Researcher: The target is a DUF2018 domain-containing protein from Helicobacter: MKQKIDDIELEELALEIIDMLGVALHFAGVKPENIQKAIDAYLEEIDTIDEDKPYGQKEMIEVIERLRTKKSFLFQ

The starting nanobody, numbered sequentially like the target, is: EVQLVESGGGQVETGGSLRLSCQASGSTSGIVLEAWFRQRPGKEREFVATIIRVTRTITYGSSVKGRFTISRDNAKSTVYLQMNSLKPEDTAVYYCYAYTTSGTSWGQGTQVTVSS

A model of the two together, with the target as the first chain:
């Protein structure tokens, strides 16, 4: 079955990804009122990651740990 | 808000190559994913490729897979579409798309014409 992707499906995918990132940040200890700020900080931090280096679950966890160090005020 | 500007379009012979660029400006740190779409003459706009920043996941439309490559330069907030083995069927206006935490943005489009 041929899968067709349109801008509406990309929007839905993006929303799901952002929701799951928010859940991960919540369990990492981000204060409820700071979840959006932490999402923004995550997106900013990944801009500094070398495009040639591996980027998977381990590296995403490391990004969150860097936020805990650099932006401890976001966390409980 | 994010503004997107495409460049690199033009005319090329069948079998040739072109590289499109999409420069993002404004609040670019909020970009979640970027994509290329195209609109062929008389057709609806169709998906070409996407790159998801959060996961680095890349997906291609079936008609371009193996011939086109999407990539991103994070320092420049620029997305590229390397188009190889071009066919007349690839003739279209190519649009850059971004989904950000504050909404979506589309570029104005760049024309690609592949001659026989």
């Amino acid at each position: 079955m041929k899968q067709k992707i349109d801008d509406i499906e990309l929007e839905e995918l993006a929303l799901e990804i952002i929701d799951m990132l928010g859940v991960a940040l919540h369990f990492a200890g981000v204060k409820p009122e700071n979840i959006q700020k932490a999402i923004d900080a995550y997106l900013e931090e990944i801009d500094t990651i070398d495009e040639d280096k591996p980027y998977g679950q381990k590296e995403m966890i490391e990004v969150i740990e860097r936020l805990r160090t650099k932006k401890s005020f976001l966390f409980q | 808000e994010v503004q997107l500007v495409e460049s690199g379009g033009g005319q090329v012979e069948t079998g040739g190559s072109l590289r499109l660029s999409c420069q993002a400006s404004g609040s670019t740190s909020g970009i979640v994913l970027e994509a290329w779409f195209r609109q062929r003459p008389g057709k609806e706009r169709e998906f070409v490729a996407t790159i998801i920043r959060v996961t680095r996941t890349i997906t291609y439309g079936s008609s371009v897979k193996g011939r086109f490559t999407i990539s991103r330069d994070n320092a420049k907030s620029t997305v590229y579409l390397q188009m190889n083995s071009l066919k007349p069927e690839d003739t279209a206006v190519y649009y850059c798309y971004a989904y950000t935490t504050s909404g979506t943005s589309w570029g104005q489009g760049t024309q690609v014409t592949v001659s026989s």

Modeller: All structures and binding effects here come from computation rather than measurement.

Researcher: The binder's G30, in CDR1, only grazes target L43. Is complex formation favoured or disfavoured by G30K?

Modeller: Neither; predicted binding is about the same. The lysine forms a salt bridge with target D40, but an exposed charge pair may gain little over contact with water. The starting design remains the template, the best design so far.

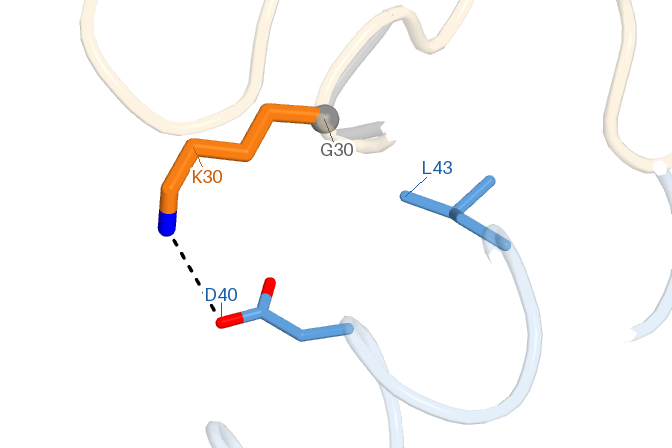
G30K near target D40 and L43, with the old side chain gray, the new one orange and target residues blue. In every panel, a dashed line is a polar contact in that particular model; some don't hold up in repeat predictions, and the text doesn't count them.

Researcher: Binder R53, in CDR2, hydrogen-bonds to the target's L43 backbone, packs against I46 and pairs with D47. Binder Y99, in CDR3, lies against target E11, A14 and L15. Is R53S with Y99K a favourable change?

Modeller: No, it is predicted to be unfavourable, so the template stays. The serine merely brushes target I46, while the lysine gains a salt bridge with target E11 but leaves L15. The lost contacts probably outweigh the gains, though neither edit can be blamed separately.

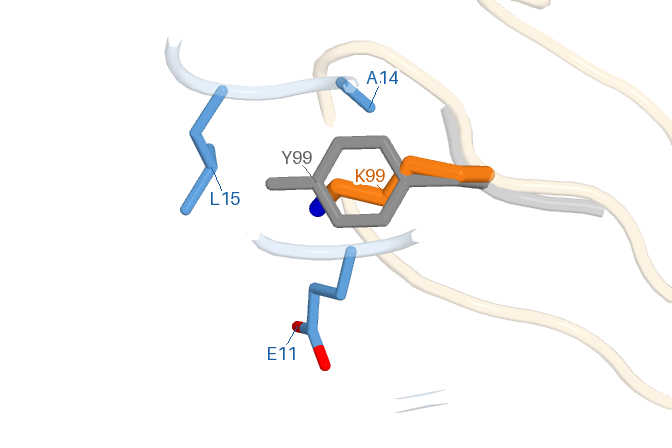
Y99K beside target E11, A14 and L15.

Researcher: Does R53K alone, at that same contact with target L43, I46 and D47, hurt binding?

Modeller: No, it helps in the prediction, and this mutant becomes the template. Lysine keeps the hydrogen bond, packing and salt bridge. Nearby, binder N74 trades its contacts with target E51 for a hydrogen bond to the I49 backbone. The slimmer side chain may fit better, but the contacts don't clearly explain the gain.

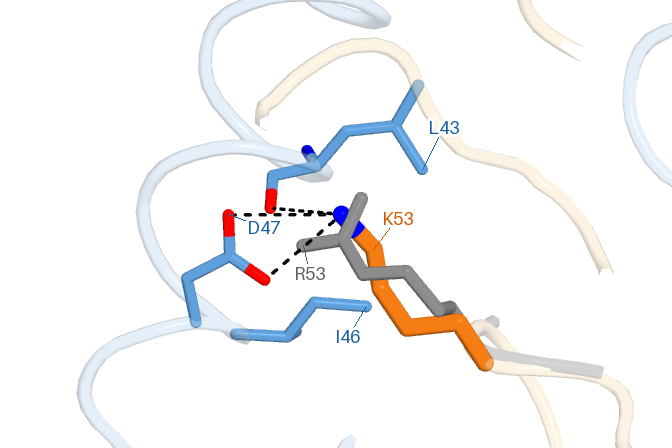
R53K beside target L43, I46 and D47.

Researcher: Binder V32, in CDR1, touches target A14 and I18. Binder R56, in CDR2, hydrogen-bonds to the backbone of target loop residues D50, E51 and K53, and rests against E51 and Y55. What is the expected affinity change for V32M with R56W?

Modeller: A large predicted decrease, so neither is kept. Methionine loses target A14, and tryptophan keeps the loop packing without the hydrogen bonds. Binder V54's backbone bond also moves from target Y55 to Y42. Either edit could be responsible.

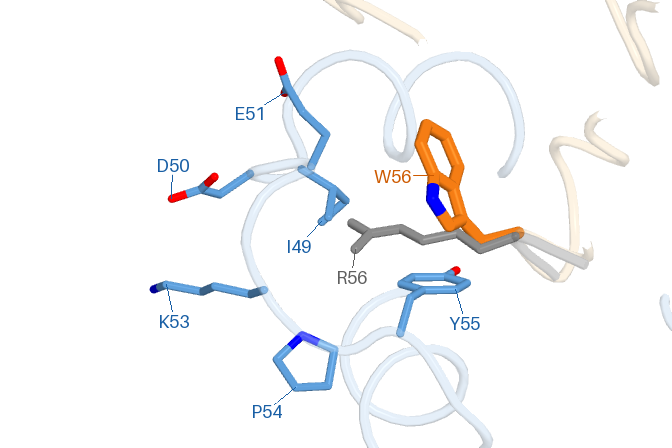
R56W against the target loop from I49 to Y55.

Researcher: The next mutant combines G30K, where glycine grazes target L43, with I58T, at a CDR2 position with no lasting target contact. Is binding better, or not?

Modeller: Better, yes, as modelled, and both edits join the template. Binder K30 only skims target D40 and L43, and T58 makes no stable contact. Elsewhere, binder F47 meets target L10, binder K53 packs against target L43, and binder T101 hydrogen-bonds to target D40. The benefit looks indirect. G30K was neutral on the earlier template, but I58T is untested alone, so the credit stays with the pair.

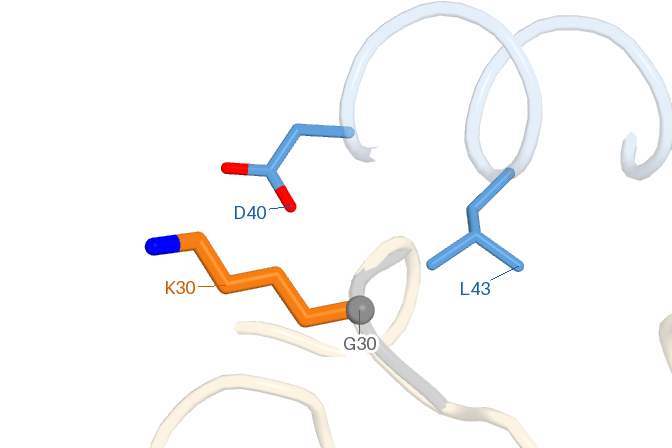
G30K near target D40 and L43.

Researcher: Binder K53 now packs against target L43 and I46, bonds to the L43 backbone and pairs with D47. How would reverting it, K53R, change the interaction?

Modeller: It would weaken predicted binding, so lysine stays. Arginine keeps the polar contacts but loses the packing against target L43, and a new salt bridge from binder K30 to target D40 doesn't compensate. Both comparisons suggest that lysine fits this helix better.

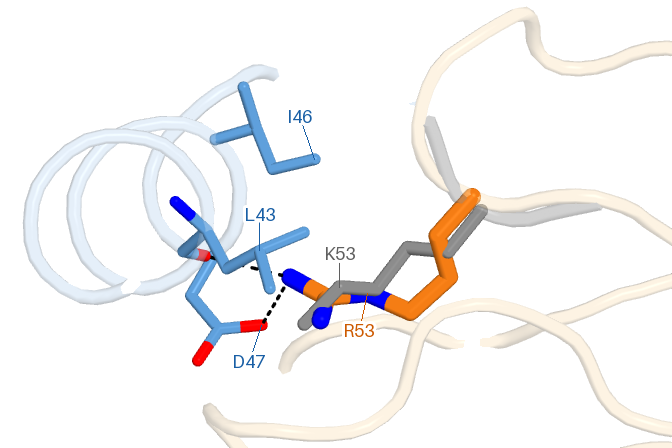
K53R beside target L43, I46 and D47.

Researcher: Binder I31, in CDR1, has only slight contact with target L43. Does I31F favour or disfavour the complex?

Modeller: It strongly disfavours it in the prediction and is dropped. Phenylalanine hardly reaches the target either, yet binder R56 loses its hold on target E51, and binder N74 leaves target D47. The bulky ring may disturb the binder's own loop packing.

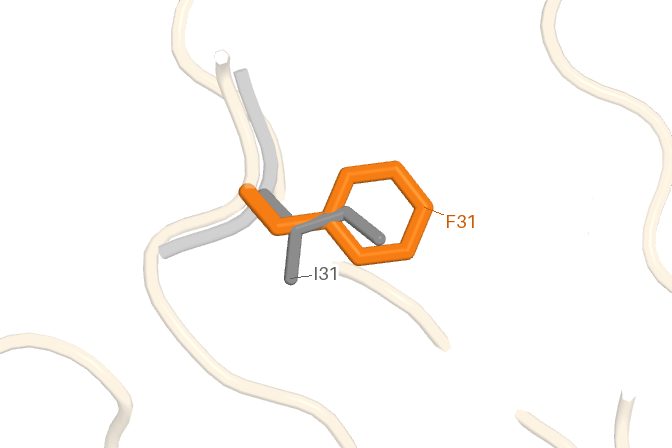
I31F, with no target residue close enough to be drawn.

Researcher: Binder T59, in CDR2, just brushes target I5. Is T59Y favourable for binding?

Modeller: It is predicted to be neutral, and the template is unchanged. Tyrosine finds no steady partner, so its extra surface apparently goes unused.

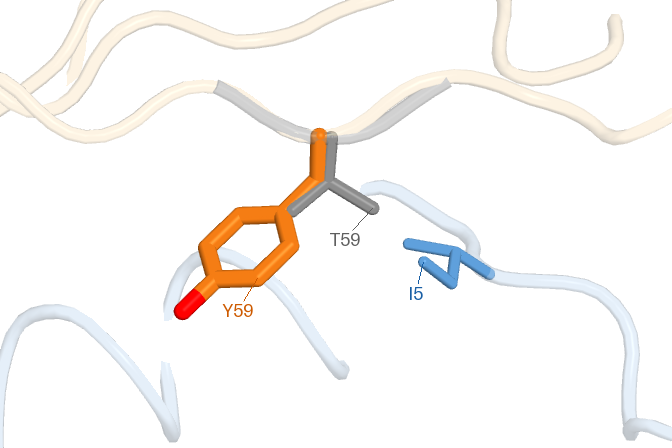
T59Y near target I5.

Researcher: Binder R56 holds the target's loop around E51, and binder T101, in CDR3, hydrogen-bonds to target D40. Does R56D with T101Y hurt binding?

Modeller: Yes, it hurts predicted binding badly, and both are discarded. The aspartate loses the loop, the tyrosine settles against target I18, L21 and L43, and the binder shifts, pulling its K53 off target L43. The acidic loop may repel aspartate, or the tyrosine may wedge the binder out of place; this mutant cannot separate the two.

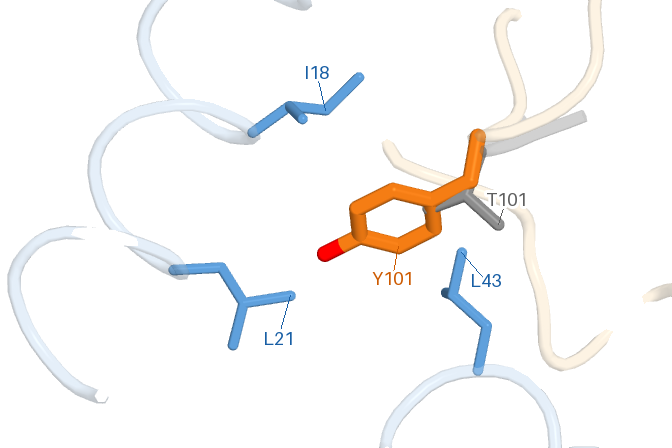
T101Y with target I18, L21 and L43, the old binder laid onto the new pose.

Researcher: Binder S102, in CDR3, has no persistent target contact. What affinity change is expected for S102L?

Modeller: None to speak of is expected, so the template stands. Leucine doesn't engage the target either, and presumably has nothing there to bury itself against.

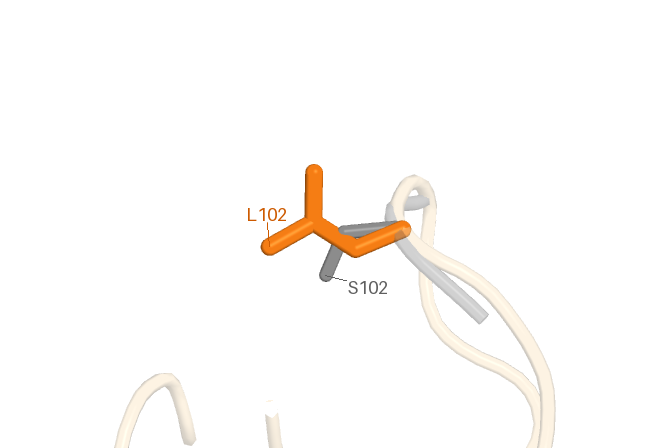
S102L, with no target residue near enough to be drawn.

Researcher: Binder T28, in CDR1, lightly touches target D47. Is binding better after T28H?

Modeller: Yes, predicted binding improves, and this becomes the template. Histidine still only grazes target D47, while binder K30 now packs against target D40. A subtle adjustment of CDR1 is possible, but the histidine's own contacts don't explain the result.

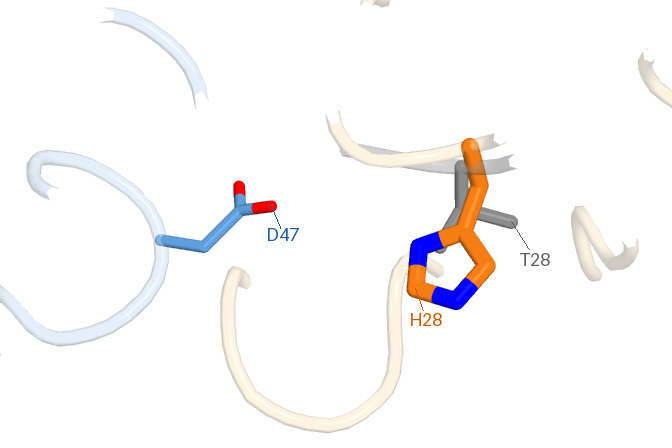
T28H near target D47.

Researcher: In this template, binder T101 packs against target I18 and hydrogen-bonds to D40. How would T101A change the interaction?

Modeller: It is predicted to weaken it, so threonine stays. Alanine loses both contacts. Threonine probably suits this spot because it offers a methyl group for the hydrophobic neighbour and a hydroxyl for the acidic one.

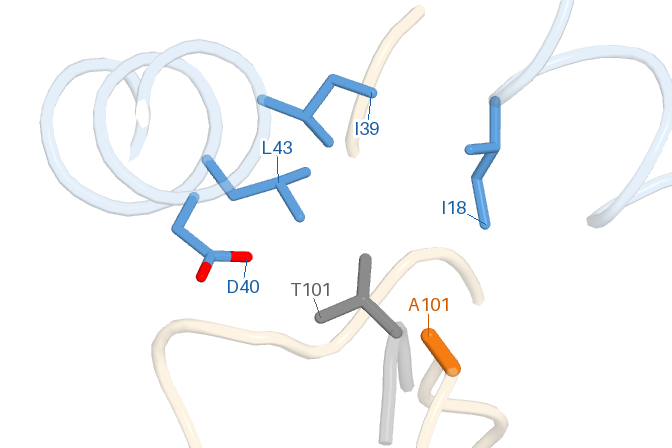
T101A near target I18, I39, D40 and L43.

Researcher: Binder S29, in CDR1, rests against target E44. Binder R56 bonds to the backbone of target E51 and K53 and packs against E51 and Y55. Is complex formation favoured by S29Y with R56L?

Modeller: It is heavily disfavoured in the model, and the template is retained. Tyrosine loses target E44, and leucine keeps only target Y55. Binder K53's packing on target L43 and binder V54's bond to target Y55 also disappear. Loosening two places at once may be the cause, but neither edit is isolated.

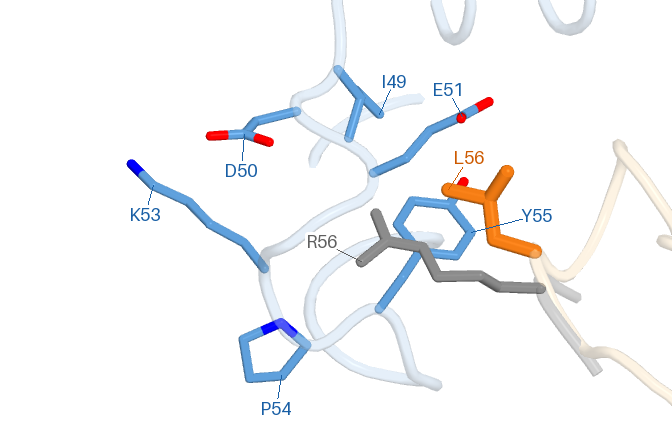
R56L by the target loop from I49 to Y55.

Researcher: Is R56F alone, replacing the arginine that holds target E51, K53 and Y55, a favourable change?

Modeller: It is neither favourable nor harmful in the prediction, so arginine stays. Phenylalanine gives up the hydrogen bonds but packs against target I46, I49, E51 and Y55, which plausibly compensates. Positive charge here therefore seems dispensable, and the earlier double mutants' losses cannot simply be blamed on removing it.

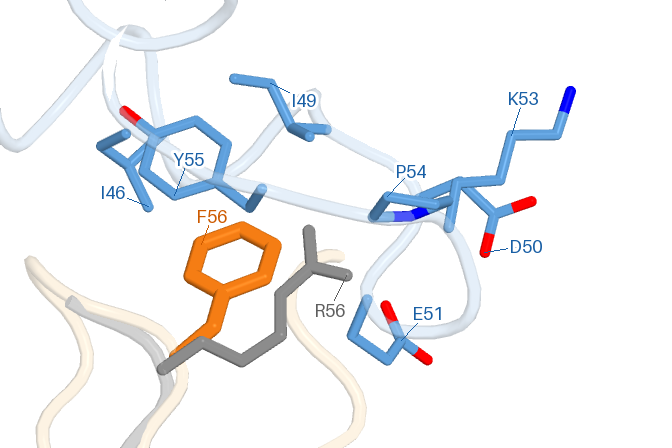
R56F among target I46 and loop residues I49, D50, E51, K53, P54 and Y55.

Researcher: Back at binder T59, which scarcely touches target I5, does T59M hurt binding?

Modeller: No, predicted binding is essentially unchanged, and the edit isn't kept. Methionine does pack against target I5, but this peripheral contact seems to add little.

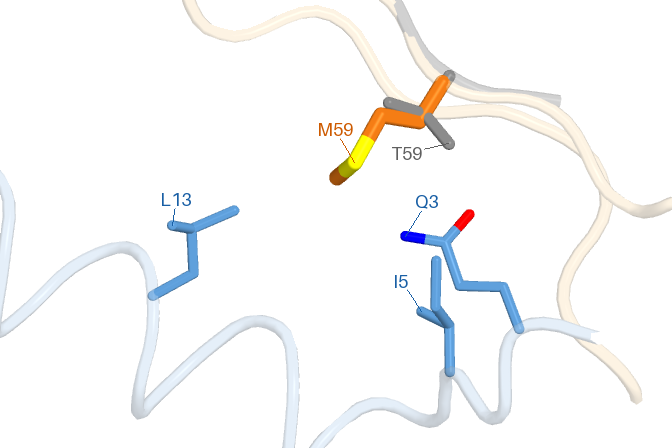
T59M near target Q3, I5 and L13.

Researcher: And what is the expected affinity change for R56N, again replacing the arginine on target E51, K53 and Y55?

Modeller: Next to none is predicted, leaving the template as it is. Asparagine keeps the backbone bonds to target E51 and K53 and packs against K53 and Y55. The backbone bond to target Y55 passes from binder V54 to binder T55. A neutral amide can apparently serve this loop about as well as arginine.

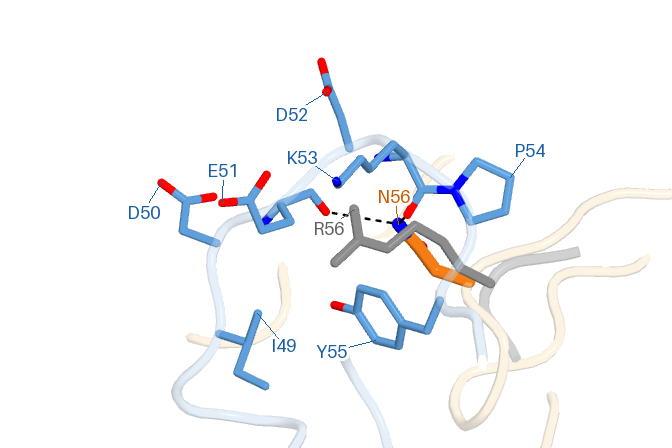
R56N against the target loop from I49 to Y55.

Researcher: Which design is best overall?

Modeller: The template carrying T28H, G30K, R53K and I58T. It has a confidently modelled interface and is predicted to bind far better than the start: EVQLVESGGGQVETGGSLRLSCQASGSHSKIVLEAWFRQRPGKEREFVATIIKVTRTTTYGSSVKGRFTISRDNAKSTVYLQMNSLKPEDTAVYYCYAYTTSGTSWGQGTQVTVSS

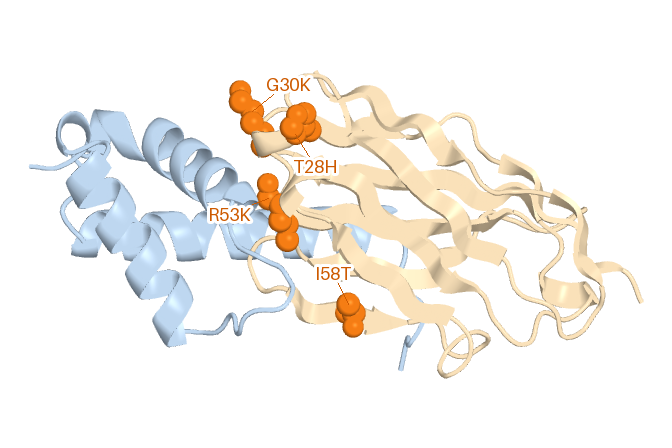
The final complex, with the target pale blue, the binder pale orange and side chains that differ from the start as orange spheres.

Researcher: What does this target want from a binder?

Modeller: The predictions favour hydrophobic cover for the target helix bearing L10, L13, A14, I17 and I18. Binder V32, L33, I52, V54, Y97 and Y99 supply it, along with framework F37 and F47, though none was tested alone.

Along the target's acidic helix, they favour lysine over arginine at binder position 53, meeting target L43, I46 and D47, and threonine over alanine at 101, spanning target I18 and D40. Binder position 56 seems to need a hold on the target's loop, through backbone hydrogen bonds from arginine or asparagine, or broad packing from phenylalanine. Histidine at binder position 28 and the K30 and T58 pair are also favoured, probably indirectly.

Larger side chains at binder positions 59 and 102 bring no predicted gain. The predictions argue against phenylalanine at binder position 31, and against paired edits that strip contacts from position 53 or 56 while disturbing another contact site.